User: The target is a DUF4371 domain-containing protein from Pancrustacea.

Target sequence: MSSDIESFLCNYLQTTHFSIQLDESTLPDNAALLLAYVRFVMNQEIYEELLFARTLITDTKGESIFHVLKDYFIEKAIPLSNIISVATDGAPAMVGRYRGFISYLKQNVSGVLAIHCVIHRQHLVAKNLSSV

Starting nanobody, numbered sequentially: QVQLVESGGGLVQAGGSLRLSCAASGFTFSVAVWAWYRQAPGKEREWVAAIITGNDETKYADSVKGRFTISRDNAKNTVYLQMNSLKPEDTAVYYCYVIRTGKYWGQGTQVTVSA

The predicted pose of the binder on its target:
Amino acid sequence: MSSDIESFLCNYLQTTHFSIQLDESTLPDNAALLLAYVRFVMNQEIYEELLFARTLITDTKGESIFHVLKDYFIEKAIPLSNIISVATDGAPAMVGRYRGFISYLKQNVSGVLAIHCVIHRQHLVAKNLSSV
Amino acid sequence: QVQLVESGGGLVQAGGSLRLSCAASGFTFSVAVWAWYRQAPGKEREWVAAIITGNDETKYADSVKGRFTISRDNAKNTVYLQMNSLKPEDTAVYYCYVIRTGKYWGQGTQVTVSA
Repeated sequence: MSSDIESFLCNYLQTTHFSIQLDESTLPDNAALLLAYVRFVMNQEIYEELLFARTLITDTKGESIFHVLKDYFIEKAIPLSNIISVATDGAPAMVGRYRGFISYLKQNVSGVLAIHCVIHRQHLVAKNLSSV
Repeated sequence: QVQLVESGGGLVQAGGSLRLSCAASGFTFSVAVWAWYRQAPGKEREWVAAIITGNDETKYADSVKGRFTISRDNAKNTVYLQMNSLKPEDTAVYYCYVIRTGKYWGQGTQVTVSA
């Protein structure tokens, strides 16, 4: 039942374009947690869903964050080129000119937009698959 | 609306065991971060354990490693905390916490460990 939702979402993302938002959270004991949300259109409606969560075992540098994302996309066979925009906070690990996550993403995805979007996770604006 | 309901708390003697449950409604069991926190009287809320249901990665606070086990049941949309070798120091209200599209807390369940 739960794997069906993730599998459905990943299969859909293989064939459509979407926006992604990355947040960092911290578990106690200094375990950094990367949260990746996707925002996409299905049946003429806007959806937002937590795509994955992963601990950042090695460090929280932009390159490490990019490789966590890339590895997940490879595992689920989702083309990185399907990402049309990315929203992150303004932390140096995300927005640094040469070693930030966005720099690595732009080297791998032509034309991707790096945006600041405070409304990506508003619960009243978008539906999510788990509530349908 | 996502709702979390904890259960399984109670009074137990030191050395005993309890199994806490956190049942979720308002979403189908999917990728989420589930955690247990606890708060003893007069103390700050502290983290106990976590499970990421996408890859089943688990983590534990040092004070409970080897004694507590977090697990899940997908069919019941429920996460468990098995608490063994309980000590009086484990006395607290235990809260379920979930990160999905939002961050949600349960109302808590009391665990009391008598000497």

Advisor: All structures and outcomes here come from computation, not from measurement.

User: What does F29S do to the starting nanobody, our template?

Advisor: It is predicted to bind more weakly. In CDR1, F29 packs against target S2 and shares a backbone hydrogen bond with it. The model cannot place the variant reliably, but serine may lack the bulk to support this loop.

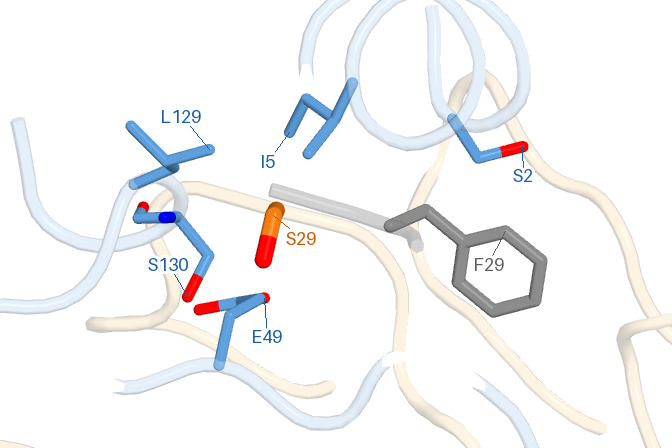
F29S overlaid on the template's pose near target S2, I5 and S130, with the old side chain gray, the new one orange and target residues blue. Only one of the repeated predictions is pictured each time, with dashes for its possible hydrogen bonds; some don't hold up in repeat predictions, and the text doesn't count them.

User: And N55D+E57L in CDR2?

Advisor: Computed binding is about unchanged, so the template stays. Like N55, D55 only grazes target R54. L57 still rests on target T55 but loses the glutamate's hydrogen bond. Small gains and losses elsewhere may balance out.

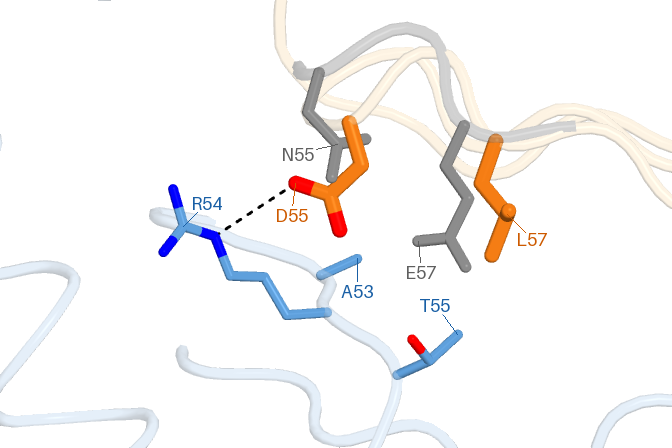
N55D+E57L beside target A53, R54 and T55.

User: What about G102L in CDR3?

Advisor: That swap is expected to hurt. G102 has no lasting target contact and the variant's pose is uncertain, so contacts offer no explanation. The loop may need glycine's flexibility or small size.

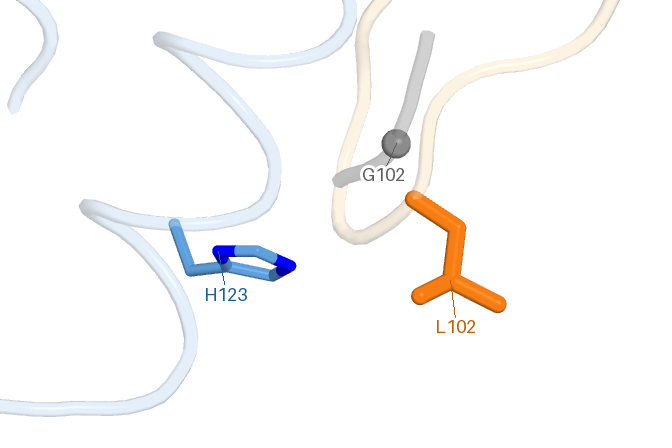
G102L near target H123.

User: How does G26R+S30K fare?

Advisor: It is less likely to bind, by the model, with no dependable pose. G26 makes no steady contact, while S30 lies against target I5. Long, positive side chains may suit CDR1 poorly near that hydrophobic helix residue, though either swap could be responsible.

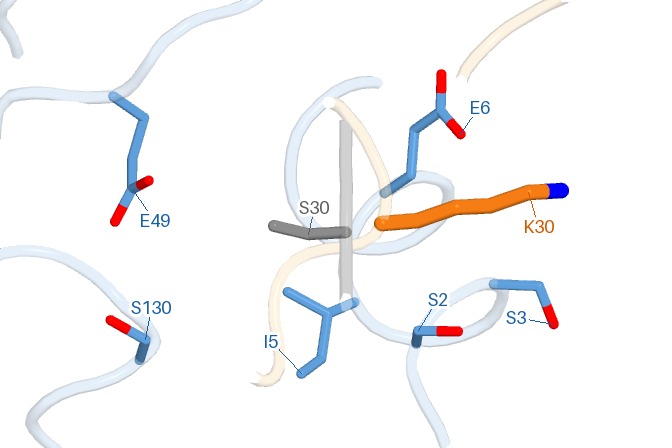
S30K near target S2, I5 and E6.

User: N55Y+R100V?

Advisor: Computed binding goes down, and the pose becomes uncertain. N55 hardly reaches the target, but R100 in CDR3 forms a salt bridge with target E49 and hydrogen bonds to target S130 and, through backbone, Y37. Valine cannot supply the charge pairing, a plausible cost, although N55Y may contribute.

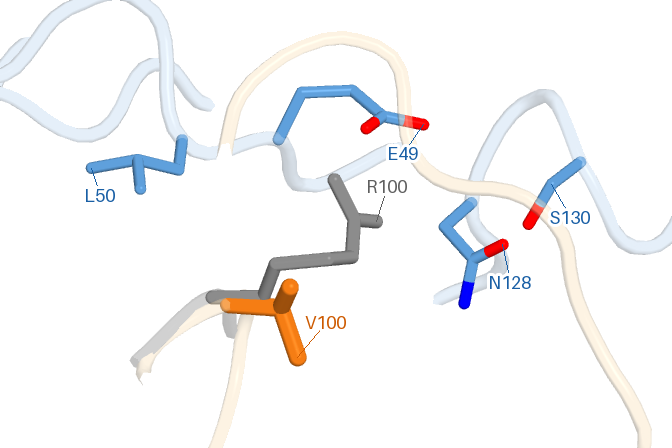
R100V near target E49, N128 and S130.

User: What happens with S30M+T101P?

Advisor: The pair is expected to reduce affinity, and the model finds no clear placement. Methionine enlarges the side chain facing target I5. T101 only brushes the target around Y37 and E49, but proline could distort the backbone next to R100. The two effects cannot be separated.

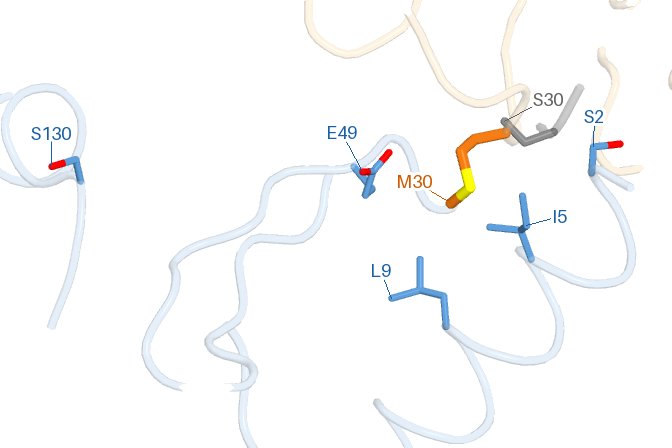
S30M near target S2, I5 and L9.

User: How about I52Y+T101Q?

Advisor: Predicted binding stays about level, so neither swap is kept. I52 sits against target A53, whereas Y52 packs on target L50 and F52 and hydrogen bonds to the L51 backbone. Q101 gains hydrogen bonds with target Y37 and E48. However, the pose shifts and binder V31 leaves target E6 and F52, perhaps offsetting the gains.

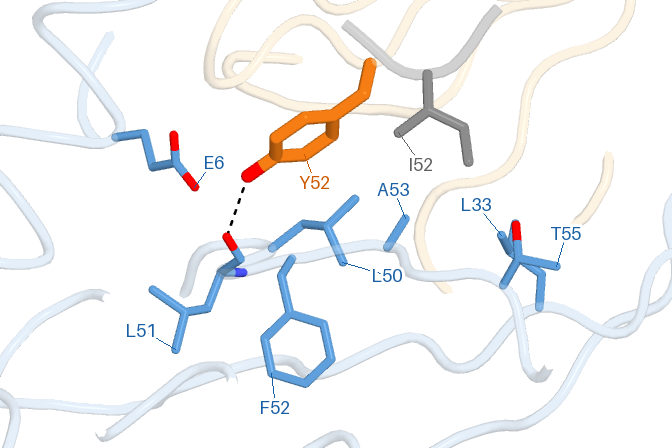
I52Y beside target L50, L51, F52 and A53.

User: And G54Y?

Advisor: It is predicted to bind much more weakly. G54 in CDR2 just skims target E6, and the variant has no reliable pose. An aromatic ring may be too bulky for this spot.

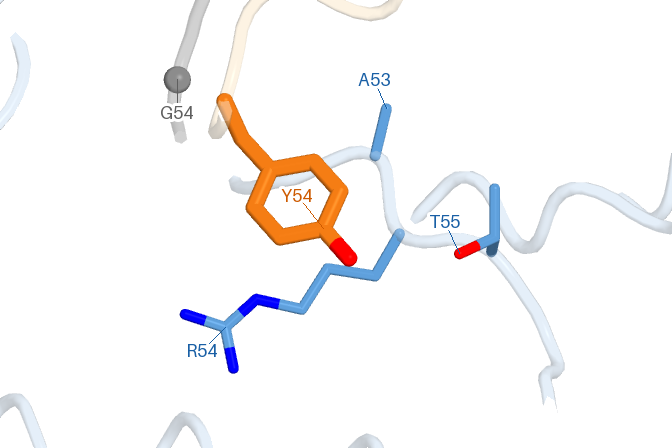
G54Y near target A53, R54 and T55.

User: What does T101Y+G102L give?

Advisor: Computed binding falls sharply, leaving the pose unresolved. Two lightly engaged or unengaged CDR3 residues become bulky. G102L is already unfavorable alone, and the larger drop suggests that tyrosine adds crowding, at least beside leucine.

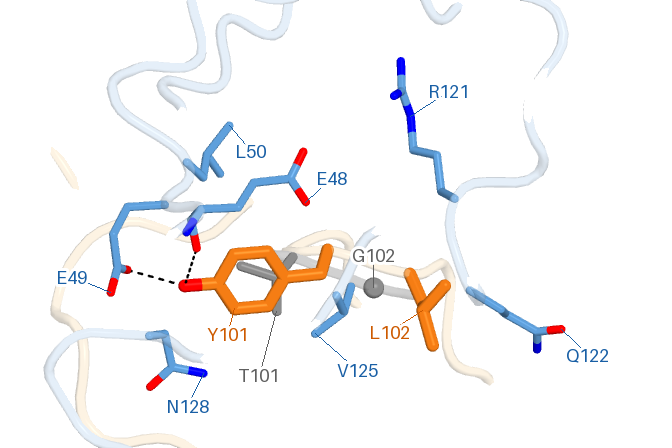
T101Y+G102L near target E48, E49 and N128.

User: What if CDR1 takes S30G+V31G?

Advisor: This is expected to hurt. S30 touches target I5, and V31 nestles against target E6, L50 and F52. The variant cannot be positioned with confidence, but two glycines would remove side-chain packing and probably loosen the loop.

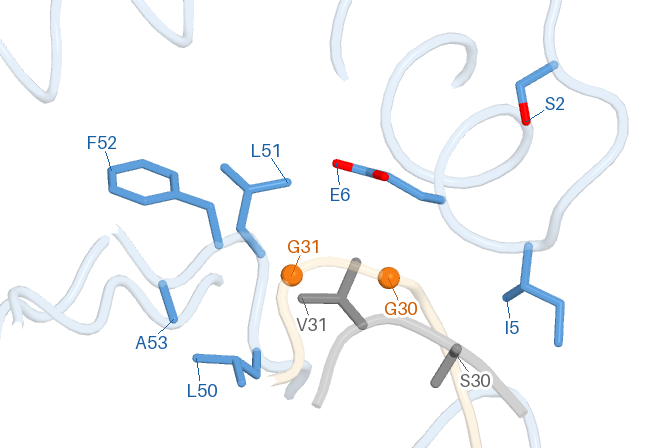
S30G+V31G near target I5, E6, L50 and F52.

User: I52T+N55Y?

Advisor: By the model, it is far less likely to bind, and no firm pose emerges. Threonine offers target A53 less hydrophobic surface than isoleucine, while tyrosine adds bulk near target R54. Both variants carrying N55Y fare poorly, but neither isolates it.

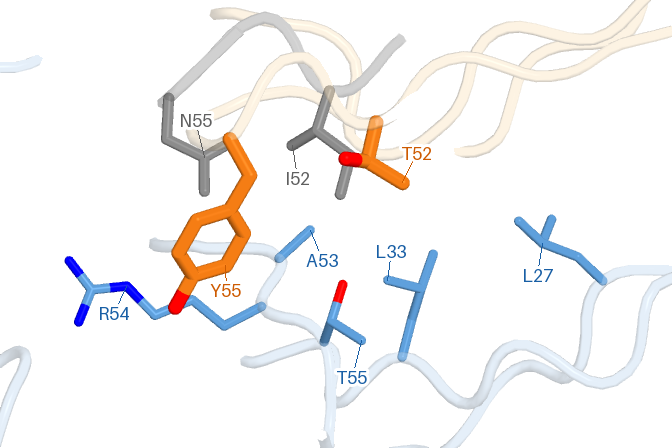
I52T+N55Y near target L27, A53 and R54.

User: What comes of G54D+I99K?

Advisor: It is predicted to bind more tightly and becomes the template. Where glycine made little contact, D54 packs along target F52, A53 and R54, hydrogen bonds to the A53 backbone and forms a salt bridge with R54. K99 in CDR3, like isoleucine, only grazes target L35, Y37 and L50. Binder K59 also gains a salt bridge with target D29, while a few packing contacts lapse. The aspartate's charge pairing looks the likelier cause, but the swaps are not tested apart.

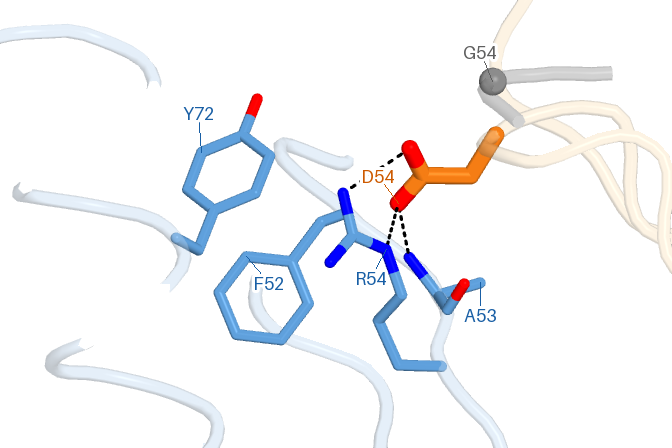
G54D beside target F52, A53 and R54.

User: On that template, what does V33I+T101I do?

Advisor: The pair is expected to enhance affinity, and both carry forward. In CDR1, V33 now barely reaches target L33, while the longer I33 packs against it. T101 rests on target Y37, and I101 keeps that contact and adds E48, E49 and N128. Extra hydrophobic surface probably improves the fit, though each swap's share is unknown.

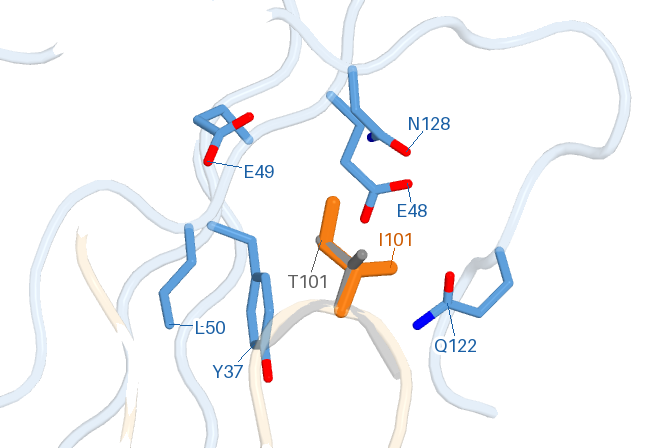
T101I beside target Y37, E48, E49 and N128.

User: And A35I?

Advisor: Computed binding goes up, so it joins the template. A35, at the end of CDR1, has no steady target contact, but isoleucine reaches the nonpolar ring of target P28. That packing seems to outweigh binder I101 losing touch with target E48.

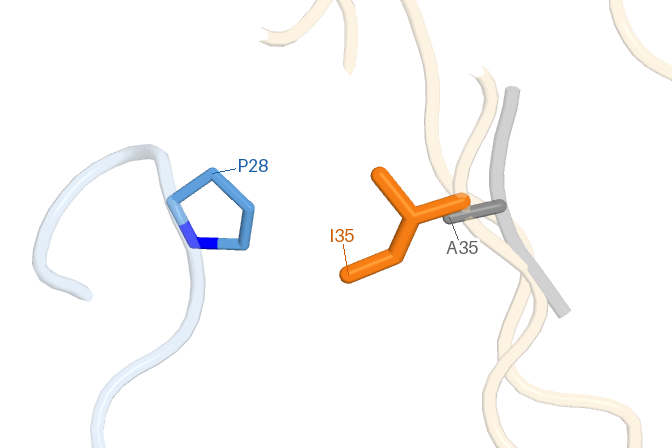
A35I beside target P28.

User: What about I52M?

Advisor: It is expected to hurt badly. Methionine packs on target L27 instead of A53, and binder I101 regains target E48. These changes do not fully explain so large a drop, though compact, branched isoleucine may fit against the target strand better than a flexible chain.

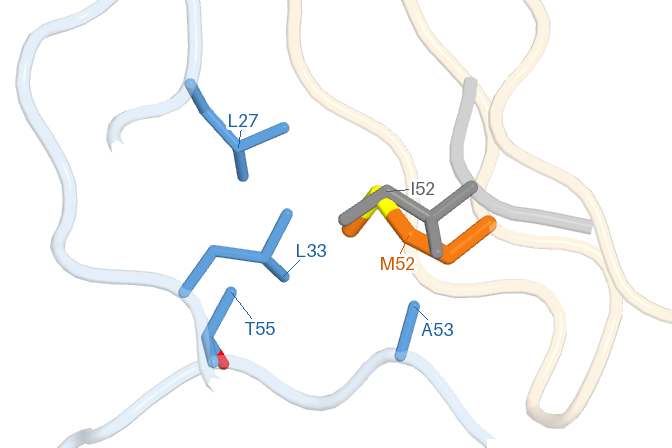
I52M near target L27, L33 and A53.

User: How does D54F+E57H do?

Advisor: It is predicted to bind far more weakly, without a trustworthy pose. Phenylalanine cannot reproduce D54's salt bridge to target R54 or its hydrogen bond to the A53 backbone, and histidine may disturb E57's hydrogen bond to target T55. The result echoes G54Y, although E57H could share the blame.

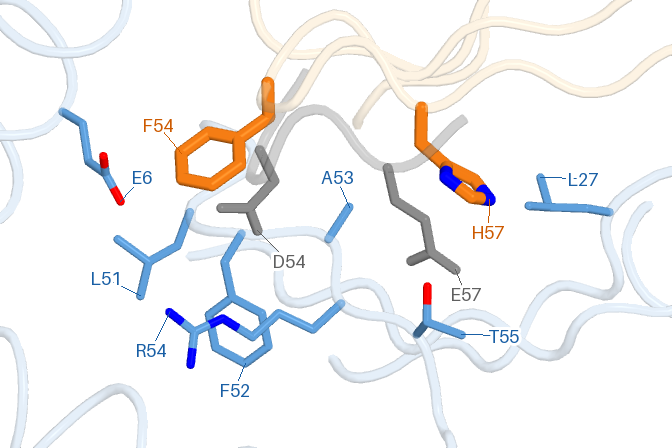
D54F+E57H near target F52, A53, R54 and T55.

User: And I35R?

Advisor: Computed binding drops steeply. I35 packs on target P28, and the arginine variant has no settled pose. A long, charged side chain probably fits poorly in this nonpolar contact.

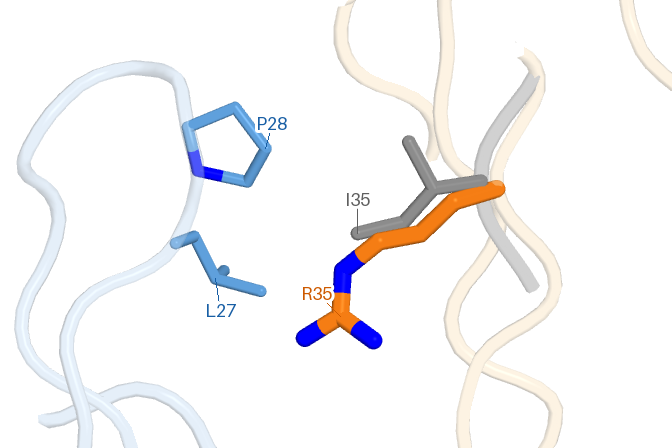
I35R overlaid on the template's pose near target L27 and P28.

User: Which design is best overall?

Advisor: The template carrying V33I+A35I+G54D+I99K+T101I. It is predicted to bind much more tightly than the start, with moderate confidence in the modelled interface.

Final sequence: QVQLVESGGGLVQAGGSLRLSCAASGFTFSVAIWIWYRQAPGKEREWVAAIITDNDETKYADSVKGRFTISRDNAKNTVYLQMNSLKPEDTAVYYCYVKRIGKYWGQGTQVTVSA

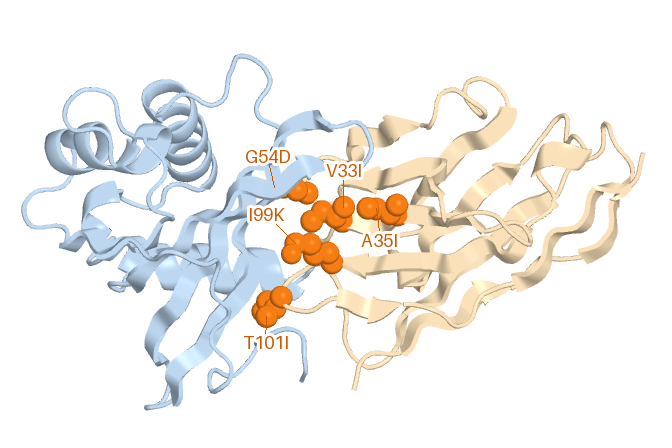
The whole final complex, with the target pale blue, the binder pale orange and side chains that differ from the start as orange spheres.

User: What does this target want from a binder?

Advisor: The predictions favor medium-sized, branched hydrophobic side chains: binder V31 against target L50 and F52, I33 against L33, I35 against P28, I52 against A53, and I101 against Y37, E49 and N128. Aromatic packing comes from binder F27 on target S130 and framework W47 on target P28 and D29.

Around these, the favored design pairs opposite charges, with binder D54 meeting target R54, K59 meeting D29 and R100 meeting E49, while binder E57 hydrogen bonds to target T55. Among the retained swaps, only A35I shows its predicted benefit in isolation.

On the binder, the predictions argue against serine at 29, arginine at 35, methionine at 52, aromatic rings at 54 and leucine at 102. Paired swaps also suggest caution about stripping the side chains from 30 and 31, lengthening 30, placing tyrosine at 55 or removing the charge at 100.